# Single substitutions in a nanobody against a DUF721 domain-containing protein

The target was a DUF721 domain-containing protein from Burkholderiales.

Target sequence, possibly a single domain: MRRPDAPPAPKTGGPAVPDPTPISQALAQHQGLARLGLLMQESQRRMALVAPALPGAMTRFVKPGPIDEDGWTLLAANAAVAAKLRQLQPRLEARLQEQGLQPSRVRIKVQQG

Starting nanobody, numbered sequentially rather than by an antibody scheme: QGQLVESGGGLVQPGGSLRLSCADAGSKRLVFLQGWYRQAPGKERELVARILLSDDIYYADFVKGRFTISRDNAKSTLYLQMNSLKPEDTAMYYCAKVVVKGGGGEEVYWGQGTRVTVSA

Structure prediction before any mutation:
Amino acid sequence: MRRPDAPPAPKTGGPAVPDPTPISQALAQHQGLARLGLLMQESQRRMALVAPALPGAMTRFVKPGPIDEDGWTLLAANAAVAAKLRQLQPRLEARLQEQGLQPSRVRIKVQQG
Amino acid sequence: QGQLVESGGGLVQPGGSLRLSCADAGSKRLVFLQGWYRQAPGKERELVARILLSDDIYYADFVKGRFTISRDNAKSTLYLQMNSLKPEDTAMYYCAKVVVKGGGGEEVYWGQGTRVTVSA
């Protein structure tokens, strides 16, 4: 059933319309930018944006964590800091939303496993 | 239909200006790269300009300072200001975005395109 009796459909992006995905990836790699480095920079940027909403003494016990398609993680030094962060979570998310940052979900985890 | 909708194309005389917009409806995904590509009839699609998550911007050499890419994250909209347009800029213009995927992957999304015609 894999005969090419149906492939010449002109709408399938024939030879005149190449897939630009390799071009995007090549340009990102050409700029010397690693994907991980960009994600780390964004996590740090988000930390800088939310830090003013934290009590001053708390900031040293909170680190920026991973960001992924579903949200951004804040790492608390211990469970007491995590509990305080959870109380602030709606304010932190609102701060990200005000800047148009997506995803704006904040996850809170204790760094020590 | 993709999640991206271009607008702002049209017919313009040489030396004119157009502002293209690309609305990103409803996406809550982390966008790694946003860009504008163009394709003239019978030619390969080529990068015009792109902006990274870090705000780093790249322009193709043929732009020569005539176009400016920008974005408004609050409106989820990407722009291309095109000045000093030449007949050579006649093409279908597409916006694209690359989103972060779980597990270290990426996905590319394309708009349907908006036509720019530069003719006397």

All structures and outcomes here were predicted computationally, and none was tested by experiment.

## Candidate 1: p.Gly105His

The CDR3 substitution p.Gly105His was predicted to destabilize the complex relative to the starting nanobody, which remained the baseline. Binder Gly105 had made a backbone hydrogen bond to target Arg35, whereas the histidine variant could not be placed reliably. Glycine permits backbone conformations that other residues resist, so histidine may have distorted the loop.

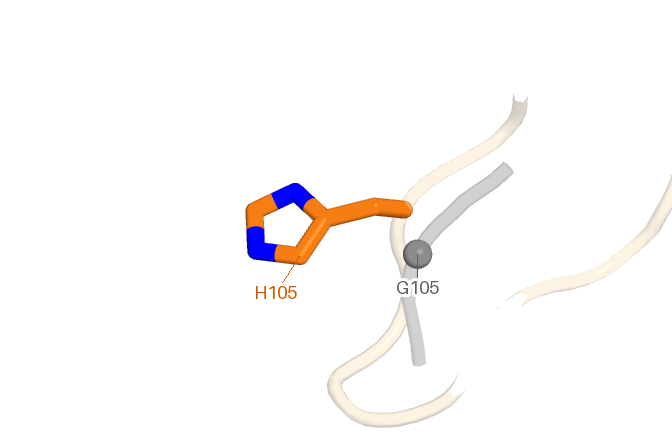
The p.Gly105His site, with the old residue in gray and the new in orange; target residues, blue in other close-ups, were too distant to draw. In every panel, a dashed line is a polar contact in that particular model; the text follows the consensus of the predictions, so the two can differ.

## Candidate 2: p.Asp56Pro

In CDR2, p.Asp56Pro gave a large predicted loss and was dropped. Binder Asp56 had no consistent contact with the target, and the variant's position was uncertain, so contacts did not explain the result. Proline restricts the backbone and lacks an amide hydrogen, which might have altered the shape of CDR2.

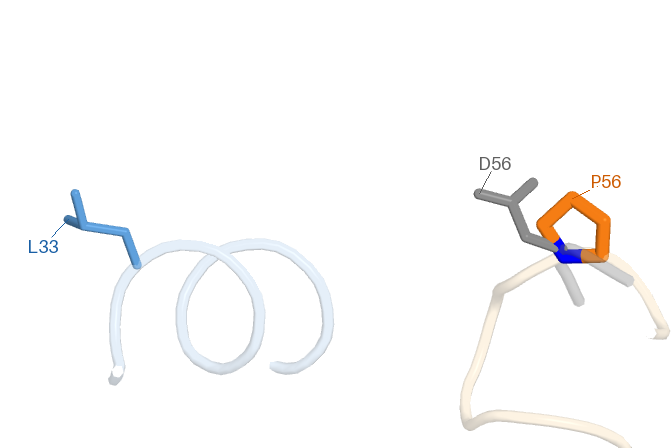
Binder p.Asp56Pro, shown with target Leu33.

## Candidate 3: p.Arg50Val

The CDR2 substitution p.Arg50Val was predicted to diminish binding sharply, and the baseline stood. Binder Arg50 had not engaged the target steadily, yet valine yielded no dependable model of the complex. The contacts offered no cause, although the arginine may have supported the nanobody's own loops.

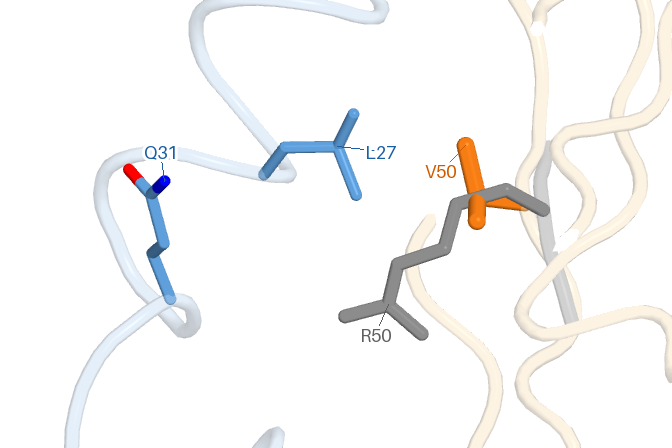
Binder p.Arg50Val, with target Leu27 and Gln31.

## Candidate 4: p.Leu30Phe

The predicted effect of p.Leu30Phe in CDR1 was strongly negative, so leucine stayed. Binder Leu30 had rested against target Ile67, in a strand, and Pro103, in a loop. With phenylalanine, no convincing arrangement emerged. Both side chains are hydrophobic, suggesting that the larger, rigid ring fitted this nonpolar patch poorly.

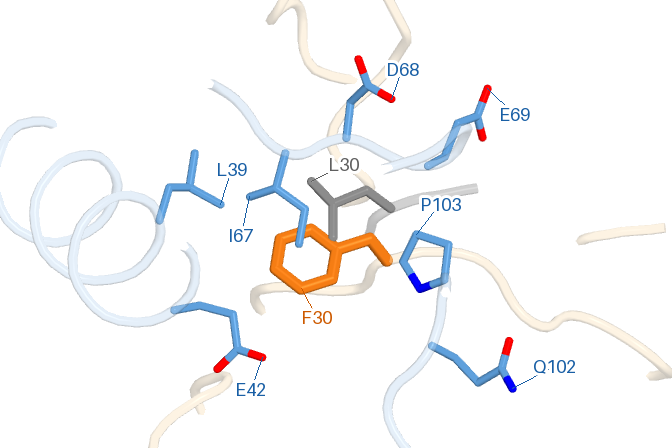
Binder p.Leu30Phe among target residues including Leu39, Ile67 and Pro103.

## Candidate 5: p.Leu52Val

Shortening a CDR2 side chain with p.Leu52Val brought a predicted loss, and the substitution was discarded. Binder Leu52 had only grazed target Leu38, and the valine variant had no reliable placement. So light a contact explained little, though branching nearer the backbone could have disturbed the loop.

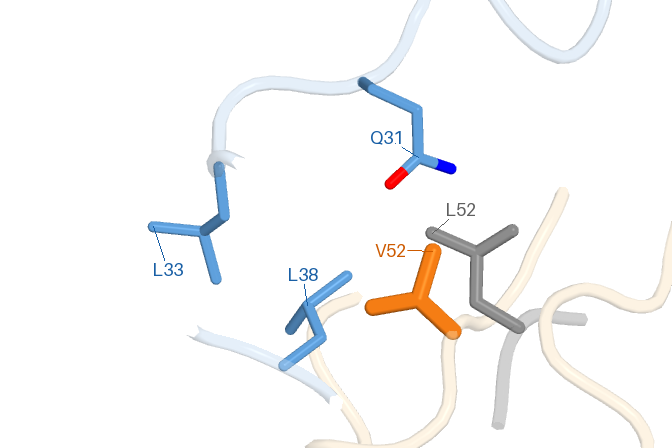
Binder p.Leu52Val near target Gln31, Leu33 and Leu38.

## Candidate 6: p.Ser54Asn

The predicted effect of p.Ser54Asn in CDR2 was roughly neutral, leaving the baseline in place. Binder Ser54 had brushed target Leu38 and Gln41; asparagine packed against the former and hydrogen-bonded to the latter.

The nanobody also shifted, bringing its Tyr37 against target Pro22 and its Tyr58 against target Gln29, while its Gly105 lost the backbone hydrogen bond to target Arg35. These changes may have offset one another.

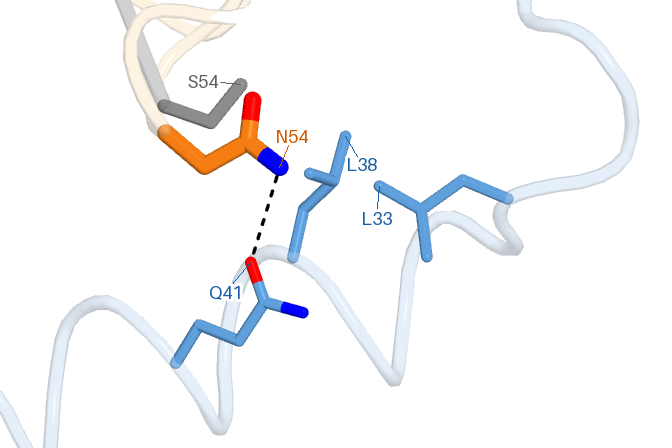
Binder p.Ser54Asn, with target Leu33, Leu38 and Gln41.

## Candidate 7: p.Glu106Leu

In CDR3, p.Glu106Leu was predicted to destabilize the complex severely and was not kept. Binder Glu106 had lain against target Arg35, while the leucine variant's interface remained unresolved. Leucine can supply packing but no negative charge, so removing an acid beside the positive arginine was a plausible cause.

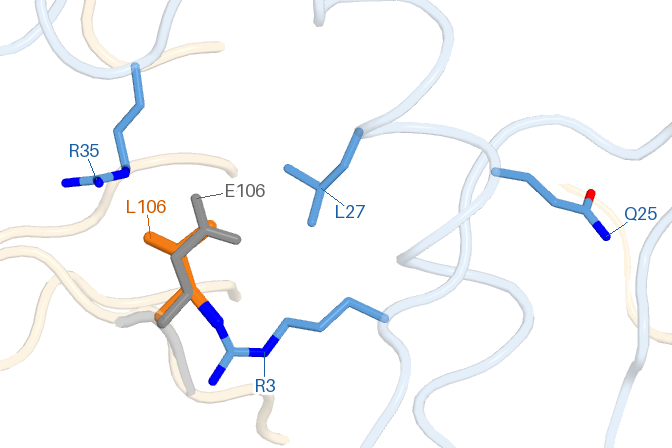
Binder p.Glu106Leu, with target Arg3, Gln25, Leu27 and Arg35.

## Candidate 8: p.Phe32Asp

A large predicted loss followed p.Phe32Asp in CDR1, and the baseline held. Binder Phe32 had packed against Arg35 and Leu38 on a target helix; with aspartate, the nanobody could not be positioned with confidence. Despite the nearby arginine, a negative charge apparently could not replace nonpolar surface here.

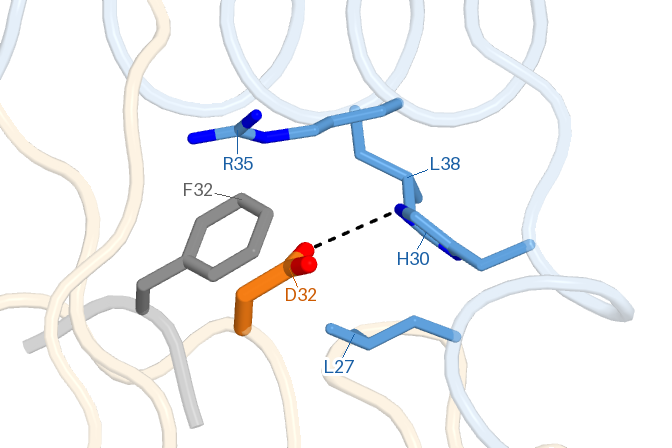
Binder p.Phe32Asp, with target Leu27, His30, Arg35 and Leu38.

## Candidate 9: p.Leu53Ser

The CDR2 substitution p.Leu53Ser was predicted to diminish binding greatly and was set aside. Binder Leu53 had leaned on target Glu42, and serine gave no trustworthy complex. Glutamate has nonpolar carbons below its charged tip, which leucine probably covered better than a small, polar residue could.

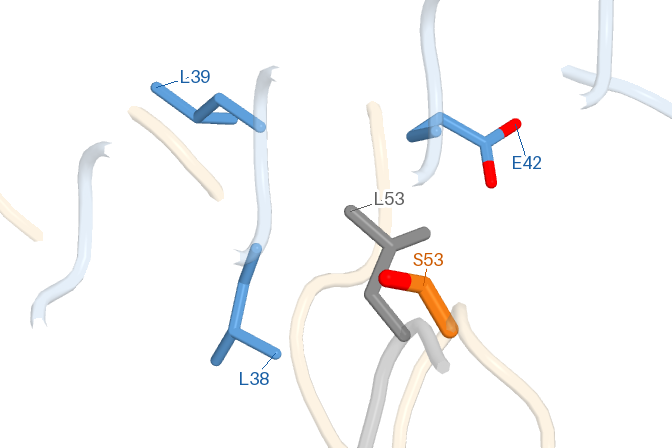
Binder p.Leu53Ser near target Leu38, Leu39 and Glu42.

## Candidate 10: p.Phe32Ser

For p.Phe32Ser in CDR1, the predicted effect was strongly negative, and the baseline was unchanged. Serine removed the ring that had met target Arg35 and Leu38, leaving the binding geometry uncertain. Because uncharged serine also fared badly, lost hydrophobic packing seemed a likelier explanation at this position than aspartate's charge alone.

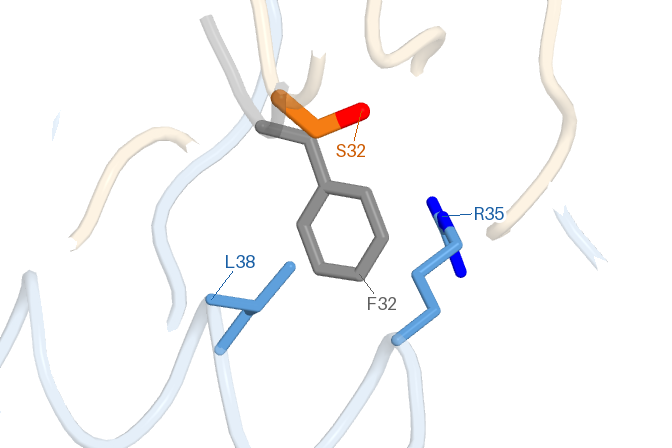
Binder p.Phe32Ser beside target Arg35 and Leu38.

## Candidate 11: p.Ser54Gln

In CDR2, p.Ser54Gln produced a predicted loss and was not adopted. Serine's light contacts with target Leu38 and Gln41 gave way to a poorly defined interface. Asparagine had been tolerated with the same amide group, so glutamine's extra length may have been awkward beside this helix.

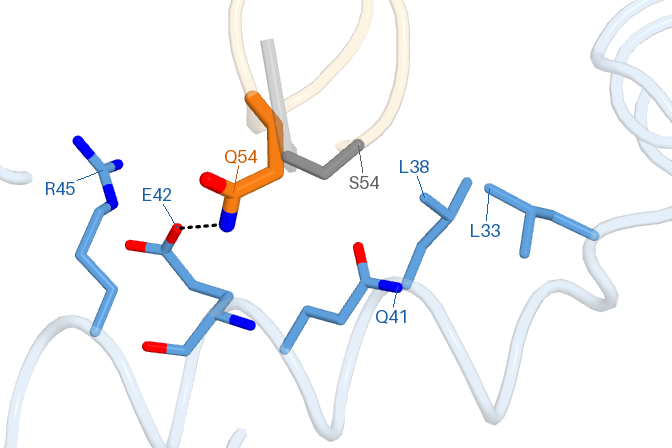
Binder p.Ser54Gln, with target Leu33, Leu38, Gln41, Glu42 and Arg45.

## Candidate 12: p.Arg29Phe

The CDR1 substitution p.Arg29Phe was predicted to diminish binding, so arginine remained. Binder Arg29 had made only glancing contact with target Glu69, Gln102 and Pro103, and the variant could not be reliably oriented. A flexible, positive side chain may have suited the nearby glutamate better, though the contacts were thin evidence.

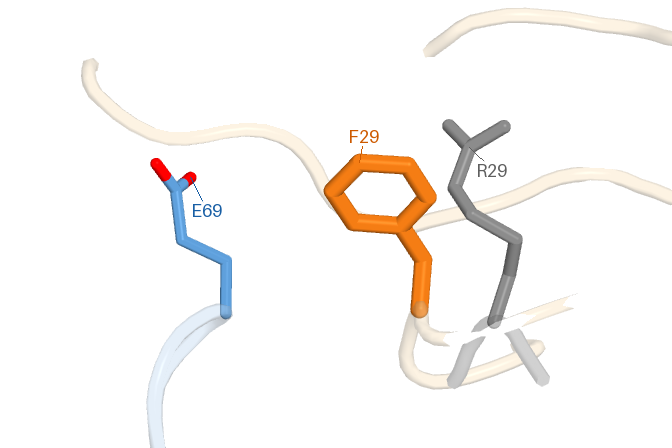
Binder p.Arg29Phe, shown with target Glu69.

## Candidate 13: p.Val100Ile

Predicted binding was essentially unchanged by p.Val100Ile in CDR3, which was not carried forward. Binder Val100 had skimmed target Arg35, Leu39 and Glu69, and isoleucine touched only Arg35 and Glu69, still lightly. The nanobody moved, and its Gly105 lost the backbone hydrogen bond to target Arg35. One more carbon seemed insufficient for firm packing.

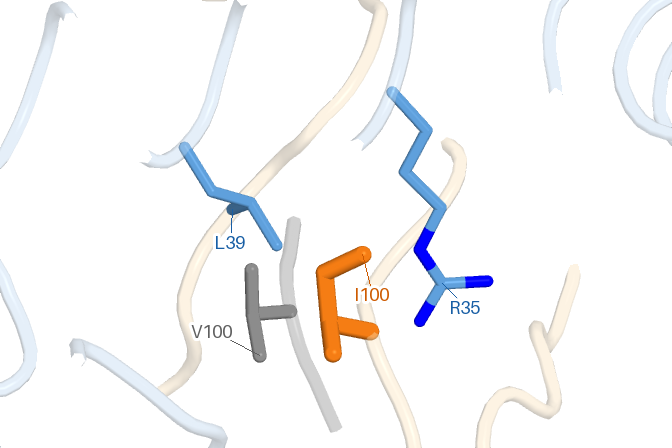
Binder p.Val100Ile, with target Arg35 and Leu39.

## Candidate 14: p.Val98Asn

In CDR3, p.Val98Asn gave no clear predicted gain or loss, so the starting sequence was still the baseline. Valine had faintly contacted target Ser24, while asparagine found no steady partner. As the nanobody repositioned, its Leu30 gained packing against target Leu39 and Asp68, and its Phe32 lost packing against target Leu38, possibly an even trade.

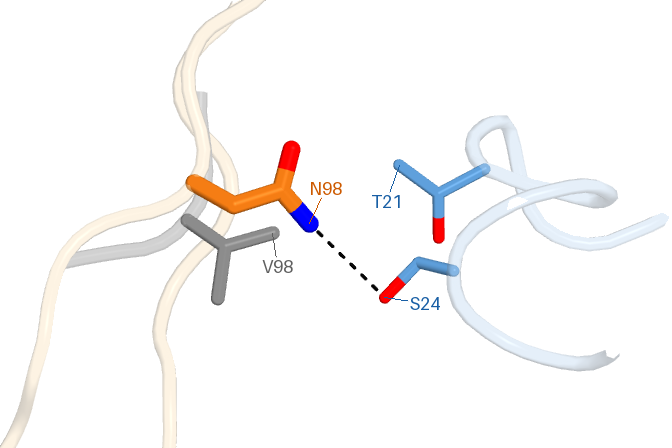
Binder p.Val98Asn near target Thr21 and Ser24.

## Candidate 15: p.Val100Phe

The CDR3 substitution p.Val100Phe was predicted to stabilize the complex, and this candidate became the baseline. Where valine had hardly reached the target, phenylalanine packed against target Arg35, Asp68 and Glu69. An accompanying shift set binder Leu33 against target Ile23 and binder Val98 against target Leu27.

The ring probably spanned a gap that valine and isoleucine left open. Aromatic faces can also interact favorably with arginine, which may have helped on this charged surface.

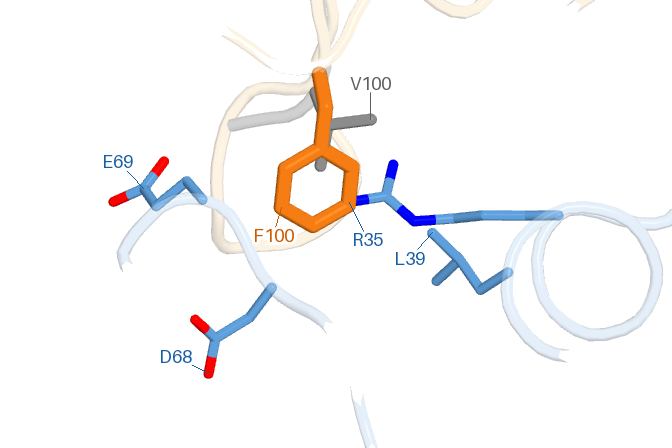
Binder p.Val100Phe, with target Arg35, Leu39, Asp68 and Glu69.

## Candidate 16: p.Glu106Asp

Added to the Phe100 baseline, p.Glu106Asp in CDR3 was predicted to boost binding and was retained. In that baseline, binder Glu106 had only brushed target Leu27 and Arg35, whereas aspartate formed a salt bridge with Arg35. The nanobody shifted too: its Trp110 met target Pro7, and its Val98 stopped packing against target Leu27.

The shorter acid presumably positioned its charge better. Together with the earlier leucine result, this suggested that both charge and reach mattered.

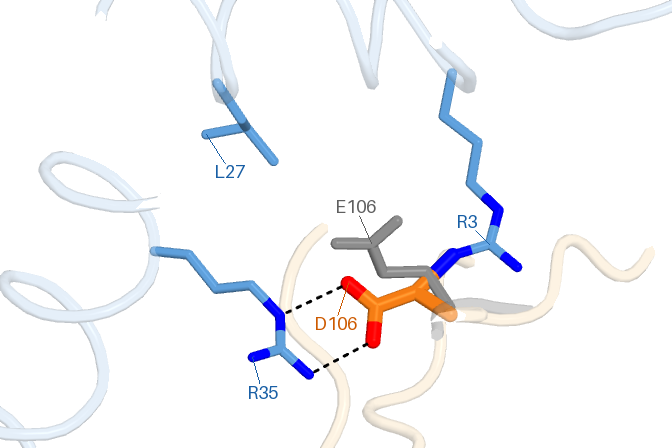
Binder p.Glu106Asp, with target Arg3, Leu27 and Arg35.

## Candidate 17: p.Ser54Thr

Against the baseline carrying Phe100 and Asp106, p.Ser54Thr in CDR2 had a negative predicted effect and was dropped. Threonine packed against target Leu38 and Gln41, which serine had scarcely touched, and the nanobody's placement changed. These closer contacts did not explain the loss. As with asparagine and glutamine, enlarging this side chain brought no predicted benefit.

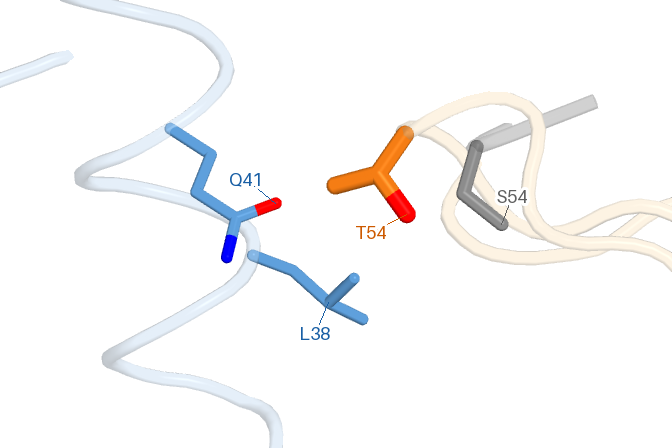
Binder p.Ser54Thr beside target Leu38 and Gln41.

## Candidate 18: p.Phe32Leu

In CDR1, p.Phe32Leu brought a predicted gain over the same baseline and was kept. Binder Phe32 had by then covered target Arg35, Leu38 and Leu39, while leucine packed against Arg35 alone. In the shifted complex, binder Leu30 gained packing against target Pro103, as did binder Leu52 against target Leu38. Binder Leu33 and Trp110 lost their respective packing against target Ile23 and Pro7.

Unlike aspartate and serine, both tested on the starting sequence, leucine preserved hydrophobic character. Its smaller size may have let neighboring residues settle more favorably.

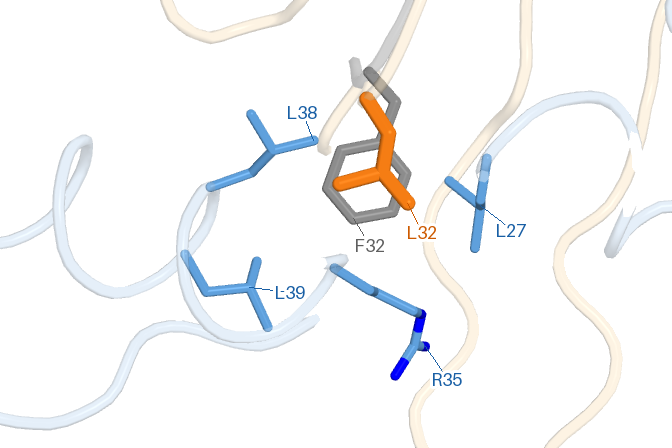
Binder p.Phe32Leu, with target Leu27, Arg35, Leu38 and Leu39.

## The resulting nanobody

The best candidate combined p.Phe32Leu, p.Val100Phe and p.Glu106Asp. It showed a large predicted gain over the start, and its interface was modelled with confidence.

Final sequence: QGQLVESGGGLVQPGGSLRLSCADAGSKRLVLLQGWYRQAPGKERELVARILLSDDIYYADFVKGRFTISRDNAKSTLYLQMNSLKPEDTAMYYCAKVVFKGGGGDEVYWGQGTRVTVSA

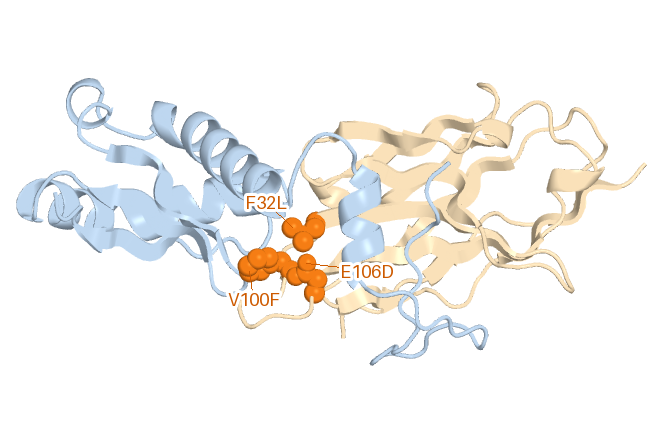
The whole final complex, with the target pale blue, the binder pale orange and the substituted side chains Leu32, Phe100 and Asp106 as orange spheres.

## What the predictions favored against this target

The modelled interface centered on target Arg35. Around it, the predictions favored a medium-sized hydrophobic side chain at binder position 32, an aromatic ring at 100 and a short acid at 106 for the salt bridge. Binder Phe100 also reached target Leu39, Asp68 and Glu69, while binder Lys101 and Gly102 made backbone hydrogen bonds to target Arg35 and Glu69, respectively.

Leucine was preferred over the single alternative tested at each of binder positions 30, 52 and 53. Leu30 met target Ile67 and Pro103, Leu52 met target His30 and Leu38, and Leu53 met target Glu42. Further packing came from binder Lys28, Asn73, Val108, Tyr109 and Trp110, which were never varied, and from Val98, where the starting nanobody tolerated asparagine.

On the binder, the predictions argued against small polar residues at 32 or 53, phenylalanine at 29 or 30, valine at 52 and leucine at 106. They favored keeping Gly105 and a small Ser54, where added contact did not mean better predicted binding. They also favored preserving Arg50 and Asp56, whose replacement by valine and proline, respectively, was costly even though neither had steadily touched the target.